# Swaps in a minibinder against a RING-type domain-containing protein

The target was a RING-type domain-containing protein.

Target sequence: MTKKNLPPPPNLPPDNIKITENYCLIHKGEIKGEIYECPSCKRKYCLECALKIKDEGKKCPKCQQIIFL

Starting binder sequence: SMIDELIRLVRELHRIAPEALTEVNVDQFVRFLNDYRDGAIPPLRQKADPKNFEDMRNYLRKVLARMKKSGGSGEAIRIIREIIDIAQRQINS

Structure prediction before any mutation:
């Protein structure tokens, strides 16, 4: 019922949240295992993928924040 | 301790010259420093990653060069140099 106390619309998540929750830009596939979340841009990656690119001297692919792991 | 001093300096630099730390998440680096001081094992590592001191040193060397060219704050420059010195000592140890 959406009318009496002006309740918010039905609770559907924003479309872009699902993508950031489930897709690792590093290996370009579904996130598996433990998650690294960039503290700057909040983009999520597989933790192992984040460790791999850090060991290669790379930074967050989205925002270029230095990875401290 | 030297790590406690490093934490204090990083926090102070962030307060007085936040533009110096735009590629560094200060909270993440401080968490690493706390774990390093305490001998704690970070998630999915066997021990703290010493490369983090190299990354911070290398980043701050670039910042120092920029600030000297642009006439940046003398206090910020002194703090950056002290952080670099401490990080280098950790790399060498």
């Amino acid at each position: 019922m959406t009318k009496k106390n002006l309740p918010p619309p039905p609770n559907l998540p924003p479309d872009n949240i699902k993508i950031t929750e489930n897709y690792c830009l590093i290996h370009k596939g579904e996130i598996k295992g433990e998650i690294y979340e960039c503290p700057s841009c909040k983009r999520k990656y597989c933790l192992e993928c984040a460790l791999k690119i850090k060991d290669e001297g790379k930074k967050c692919p989205k925002c270029q924040q230095i990875i401290f792991l | 301790s030297m790590i406690d001093e490093l934490i204090r300096l990083v926090r102070e630099l962030h307060r007085i010259a936040p533009e110096a730390l735009t590629e560094v998440n200060v909270d993440q680096f401080v968490r690493f420093l706390n774990d390093y001081r305490d001998g704690a094992i970070p998630p999915l590592r066997q021990k703290a990653d010493p490369k983090n001191f190299e990354d911070m040193r290398n980043y701050l060397r670039k910042v120092l060069a920029r600030m000297k060219k642009s006439g940046g704050s003398g206090e910020a420059i002194r703090i950056i140099r002290e952080i670099i010195d401490i990080a280098q000592r950790q790399i060498n140890s």

Every structure and binding outcome here was predicted by computer, and none was measured at the bench.

## Trial 1: R45K

The binder swap R45K was predicted to be strongly deleterious. R45, in helix 3, had only grazed the target's L51 and L69, yet with lysine the binder could not be placed reliably. Both side chains are positive, so charge alone was apparently not enough.

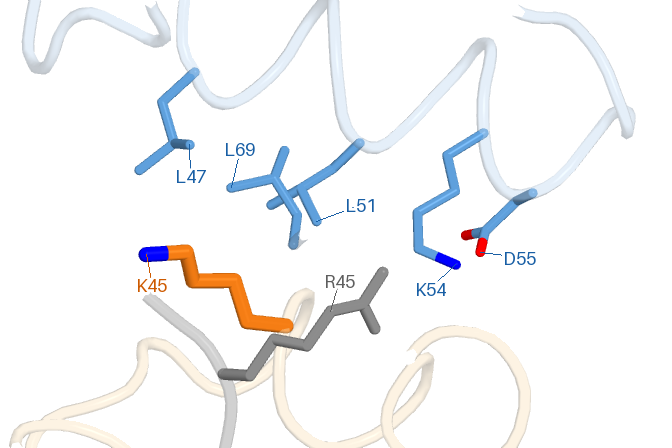
R45K near target L47, L51, K54, D55 and L69, with the old side chain gray, the new one orange and target residues blue. Here and below, any dashes link polar atoms that lie close in one sampled model; the text follows the consensus of the predictions, so the two can differ.

## Trial 2: Q28N, A40K, A48T

Together, Q28N, A40K and A48T brought a large predicted loss and no dependable pose. Q28, in helix 2, had hydrogen-bonded to the target's Y36 and F68 backbone while resting against P39 and F68. Asparagine, one carbon shorter, may not have reached as far. Neither alanine had held a steady contact, but their swaps could also have mattered.

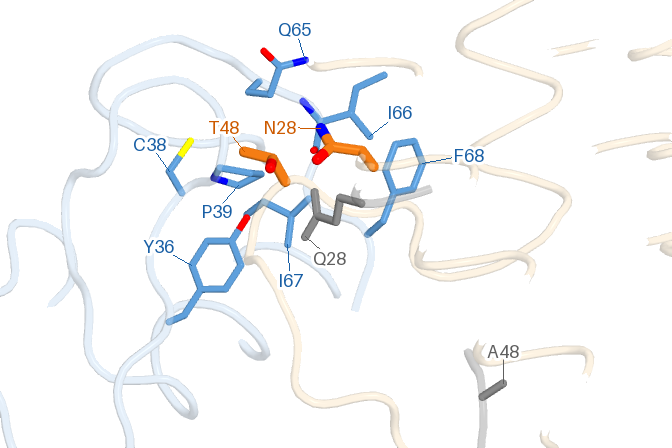
Q28N and A48T with target Y36, P39 and F68.

## Trial 3: R45F

R45F was also predicted to be strongly deleterious, leaving the binding mode uncertain. You might expect phenylalanine to suit the target leucines that arginine had brushed. Those faint contacts did not explain the result.

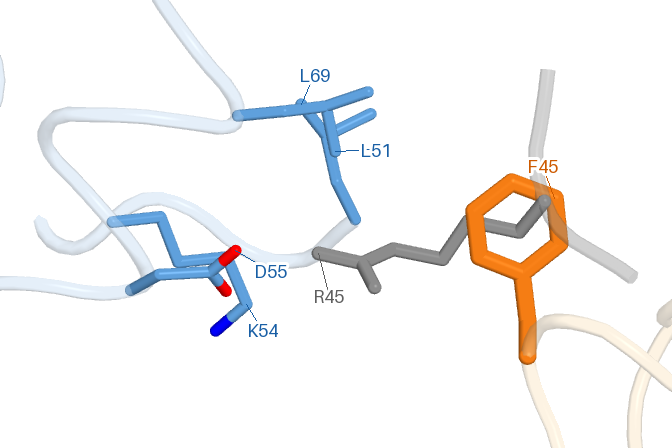
R45F beside target L51, K54, D55 and L69.

## Trial 4: V24W, F29L, L44N

A large predicted loss followed V24W, F29L and L44N, with no convincing complex. The binder's loop residue V24 and helix 2 residue F29 had both lain against target F68, and L44, in helix 3, against target L47 and L51. Crowding by tryptophan, a missing aromatic ring or a polar amide among leucines could each have contributed.

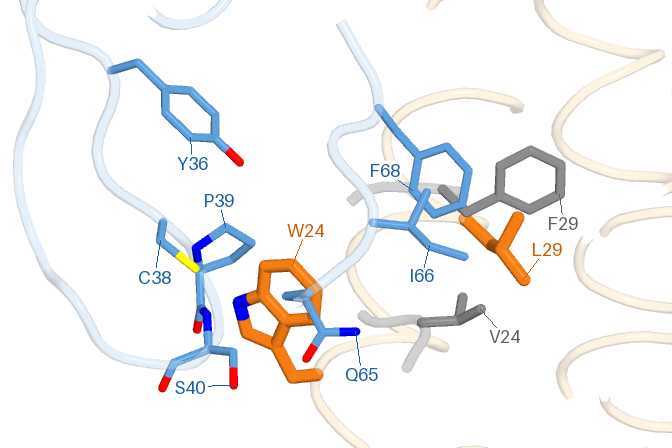
V24W and F29L near target P39, I66 and F68.

## Trial 5: Q28E, L44K, S70E

The combination of Q28E, L44K and S70E was predicted to be highly deleterious, and its placement was unreliable. Glutamate kept roughly the shape that had reached target Y36 and F68, while lysine put a charge where L44 had met two target leucines. S70 had made no lasting contact. This trial alone could not separate the three.

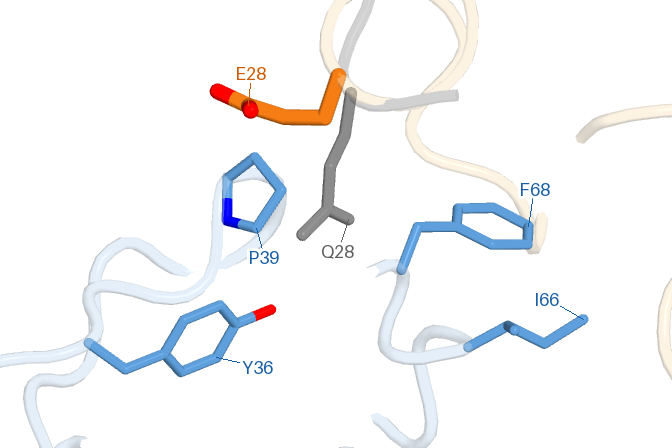
Q28E among target Y36, P39, I66 and F68.

## Trial 6: N25Y, Q28Y, K51Y

Three tyrosines, N25Y, Q28Y and K51Y, produced a large predicted loss. The binder's loop residue N25 had sat against target P39, Q28 had bonded to target Y36 and F68, and K51, in helix 3, had skimmed target K54 and D55. No clear pose emerged, perhaps because there was too little room for the rings.

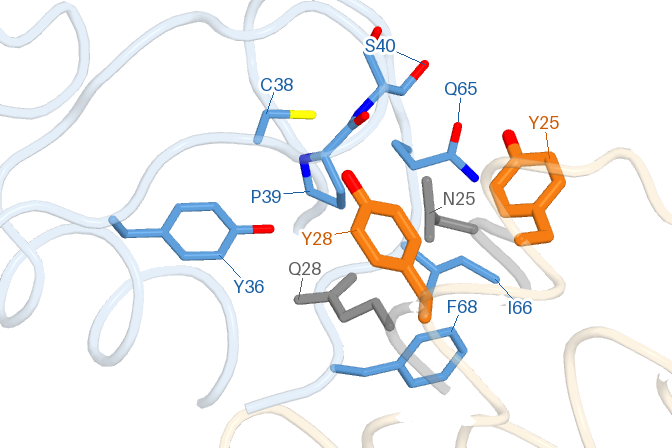
N25Y and Q28Y near target Y36, P39, S40 and F68.

## Trial 7: Q28E

On its own, Q28E was predicted to be strongly beneficial, and this became the best design so far. Glutamate kept the hydrogen bonds to the target's Y36 and F68 backbone, stayed against P39 and F68, and added packing with Y36. Nearby, binder T22 gained a backbone hydrogen bond to target Q65 as binder E23 lost one, and binder N25 gained a hydrogen bond to target S40.

Why would so small a swap matter? Glutamate has glutamine's reach, but its charged carboxylate is a stronger hydrogen-bond acceptor, which may have suited a tyrosine hydroxyl and a backbone amide. The loss in trial 5 now pointed toward L44K, S70E or both.

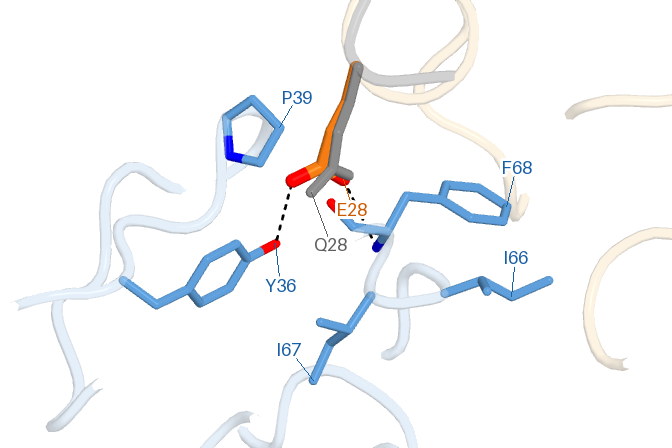
Q28E with target Y36, P39, I66, I67 and F68.

## Trial 8: E28W, D55W, Y59I

Against the design now carrying E28, the swaps E28W, D55W and Y59I gave a large predicted loss and no trustworthy pose. Besides the new carboxylate, they removed binder D55, which had formed a salt bridge from helix 3 to target K54. The Y59 ring that had covered target I66 went too. Any of these could have been costly.

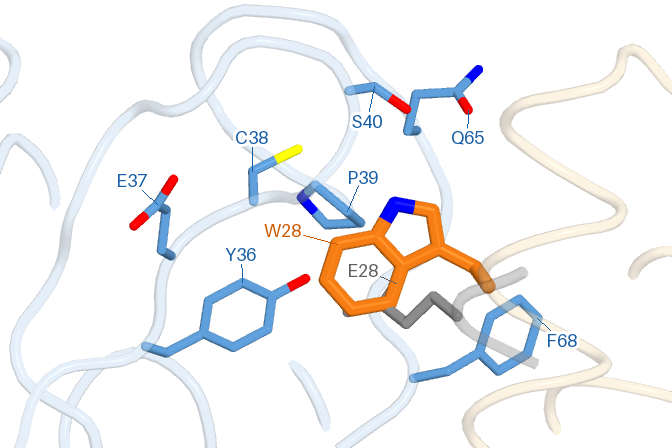
E28W near target Y36, P39 and F68.

## Trial 9: T22Q, N25T, K51W

T22Q, N25T and K51W were predicted to be strongly deleterious as a set, leaving the complex unresolved. In the binder's loop, T22 and N25 had made backbone hydrogen bonds to target Q65, with N25 also engaging target P39 and S40. Binder K51 had leaned on target K54 and D55. A disturbed loop or an oversized tryptophan was a plausible cause.

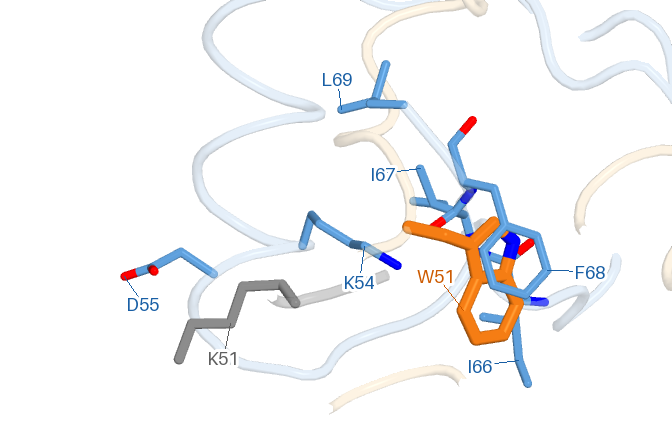
K51W with target K54, D55 and I66 through L69.

## Trial 10: N52H

The single swap N52H caused a large predicted loss. From helix 3, N52 had hydrogen-bonded to the target's K54 and L69 backbone while touching F68. The histidine variant had no reliable pose, possibly because its bulkier ring could not reproduce the geometry of the small amide.

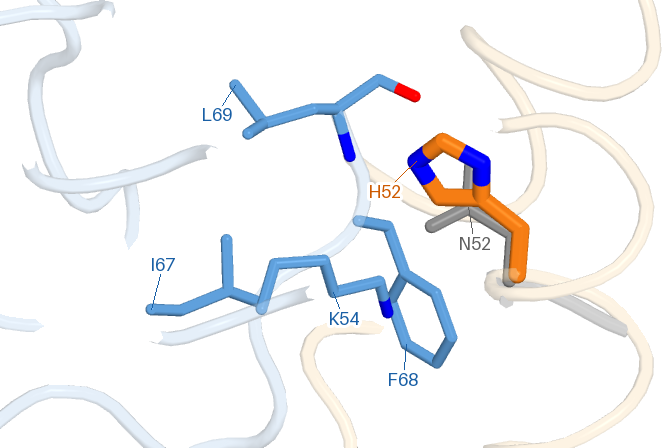
N52H beside target K54, I67, F68 and L69.

## Trial 11: N25I, F29M, A48L

With N25I, F29M and A48L, the predicted loss was again large and the pose uncertain. Isoleucine lacked the polar group of N25, which had bonded to target S40, and methionine replaced the ring against target F68. Leucine may have been too big where A48, in helix 3, had just reached target L51, K54 and L69. Their separate shares remained unknown.

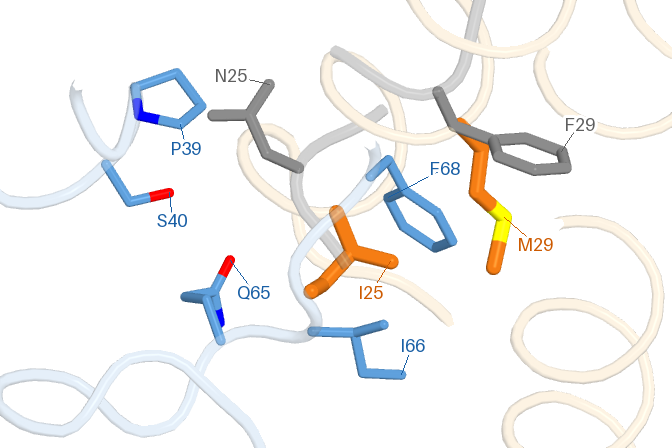
N25I and F29M near target P39, S40, Q65 and F68.

## Trial 12: L44K

L44K alone was predicted to be strongly deleterious, with no settled placement. Leucine had rested against target L47, a nonpolar surface that probably offered little to a charged lysine. This swap could therefore have accounted for trial 5 without any help from S70E.

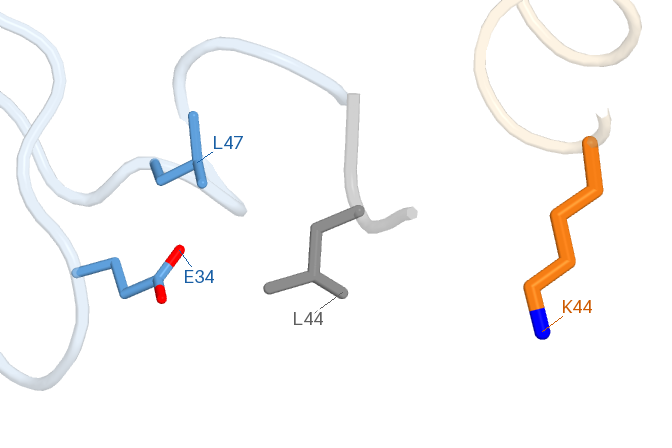
L44K beside target E34 and L47.

## Trial 13: A40K, D49Q, K62E

A40K, D49Q and K62E delivered a predicted gain, and all three joined Q28E in the best design so far. Position 40 lay in a loop and the others in helix 3, and none held a steady target contact before or after. Binder L44 picked up packing with target E34, but the contacts did not really explain the gain. The effect may have been indirect, and no one swap could be credited.

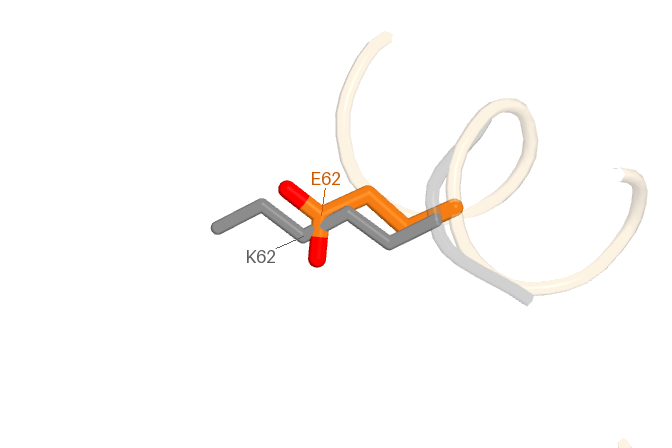
K62E, with no target residue near enough to be drawn.

## Trial 14: K51A

Compared with that updated design, K51A was predicted to be deleterious. Lysine had lain along target K54 and D55, whereas alanine reached only K54. Elsewhere, binder E23 and R45 lost their packing with target I66 and L47, respectively, and E28 lost its bond to the target's F68 backbone. The long side chain may have helped seat the whole binder.

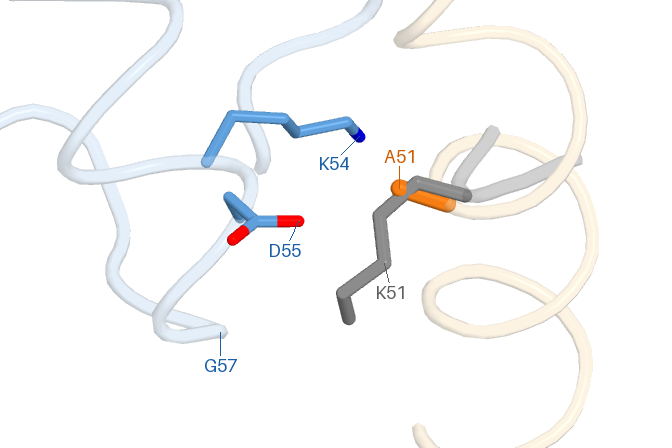
K51A near target K54, D55 and G57.

## Trial 15: T22I, L44F, R45G

A large predicted loss came with T22I, L44F and R45G, and no pose could be trusted. T22 had bonded to target Q65, L44 had touched target E34 and L47, and R45 had by now settled against target L47 and L69. Glycine removed that side chain and may have loosened helix 3, although the other swaps could have hurt as well.

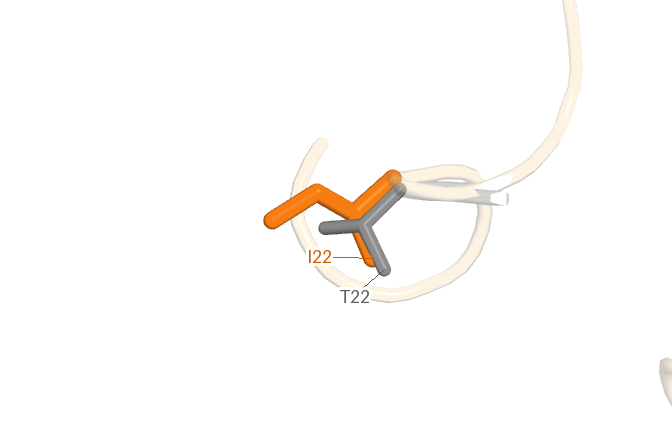
T22I, with no target residue within drawing range.

## Trial 16: R45F

Tried again on the best design so far, R45F was still predicted to be strongly deleterious. This time we had a pose to inspect. Phenylalanine met target L47 and L51, where arginine had met L47 and L69. Binder L44 lost both target E34 and L47, and binder E23 lost its packing with target I66. The ring seemed to make its contacts at its neighbor's expense.

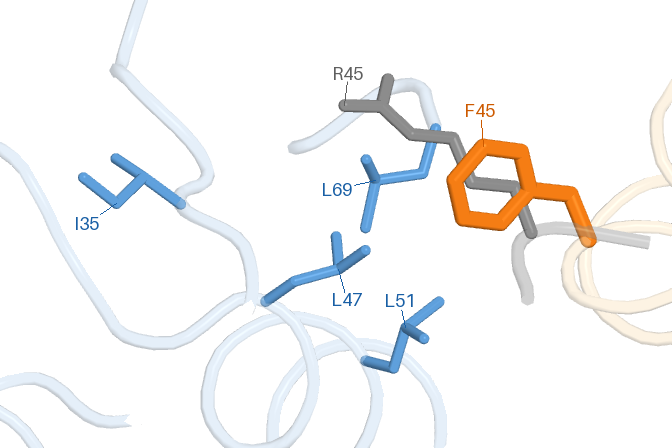
R45F among target I35, L47, L51 and L69.

## Trial 17: E28K

Reversing a charge with E28K led to a large predicted loss and an undetermined pose. Glutamate had hydrogen-bonded to the target's Y36 and F68 backbone. Lysine is longer and its charged tip cannot accept hydrogen bonds, so the result fitted the idea that this site preferred an acceptor of glutamate's length.

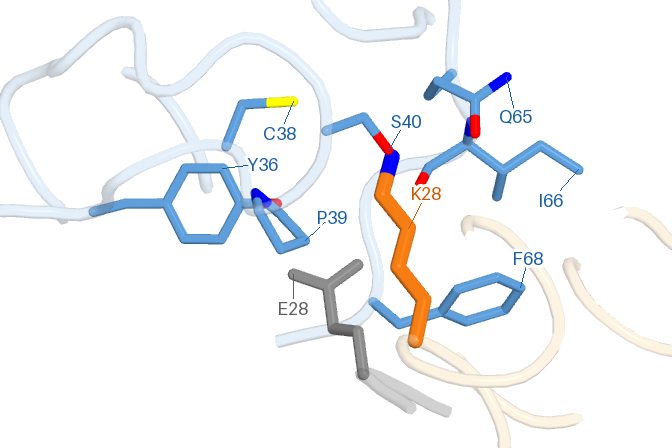
E28K near target Y36, P39 and F68.

## The resulting design

The best design overall came from trial 13 and carried Q28E, A40K, D49Q and K62E. It showed a large predicted gain over the start, with a confidently modelled interface.

Final binder sequence: SMIDELIRLVRELHRIAPEALTEVNVDEFVRFLNDYRDGKIPPLRQKAQPKNFEDMRNYLREVLARMKKSGGSGEAIRIIREIIDIAQRQINS

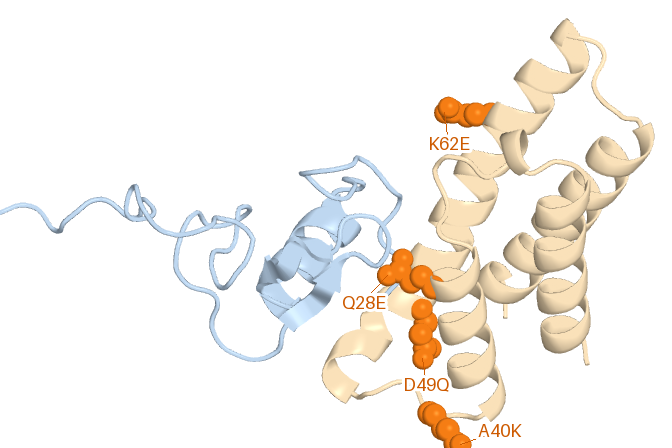
The whole final complex, with the target pale blue, the binder pale orange and side chains that differ from the start as orange spheres.

## What this target wants from a binder

So what can we take away? The predictions favored a binder that surrounded target F68 with nonpolar V24, F29 and M56, and placed hydrogen-bonding side chains alongside: glutamate at position 28 and asparagine at 52. In the binder's loop, T22 and E23 made backbone bonds to target Q65 and I66, E23 formed a salt bridge with target K59, and N25 bonded to target S40.

Along binder helix 3, the predictions favored leucine at 44 and arginine at 45 against the target's leucines, and lysine over alanine at 51. Binder A48 fitted against target K54 and L69, binder D55 paired with target K54, and binder Y59 covered target I66, though none of those three was swapped alone.

The clearest things to avoid, by prediction, were lysine at 28, 44 or 45, phenylalanine at 45 and histidine at 52. Every combination that put a new aromatic ring into the interface also gave a large predicted loss, suggesting that reach and polar fit counted for more here than added bulk.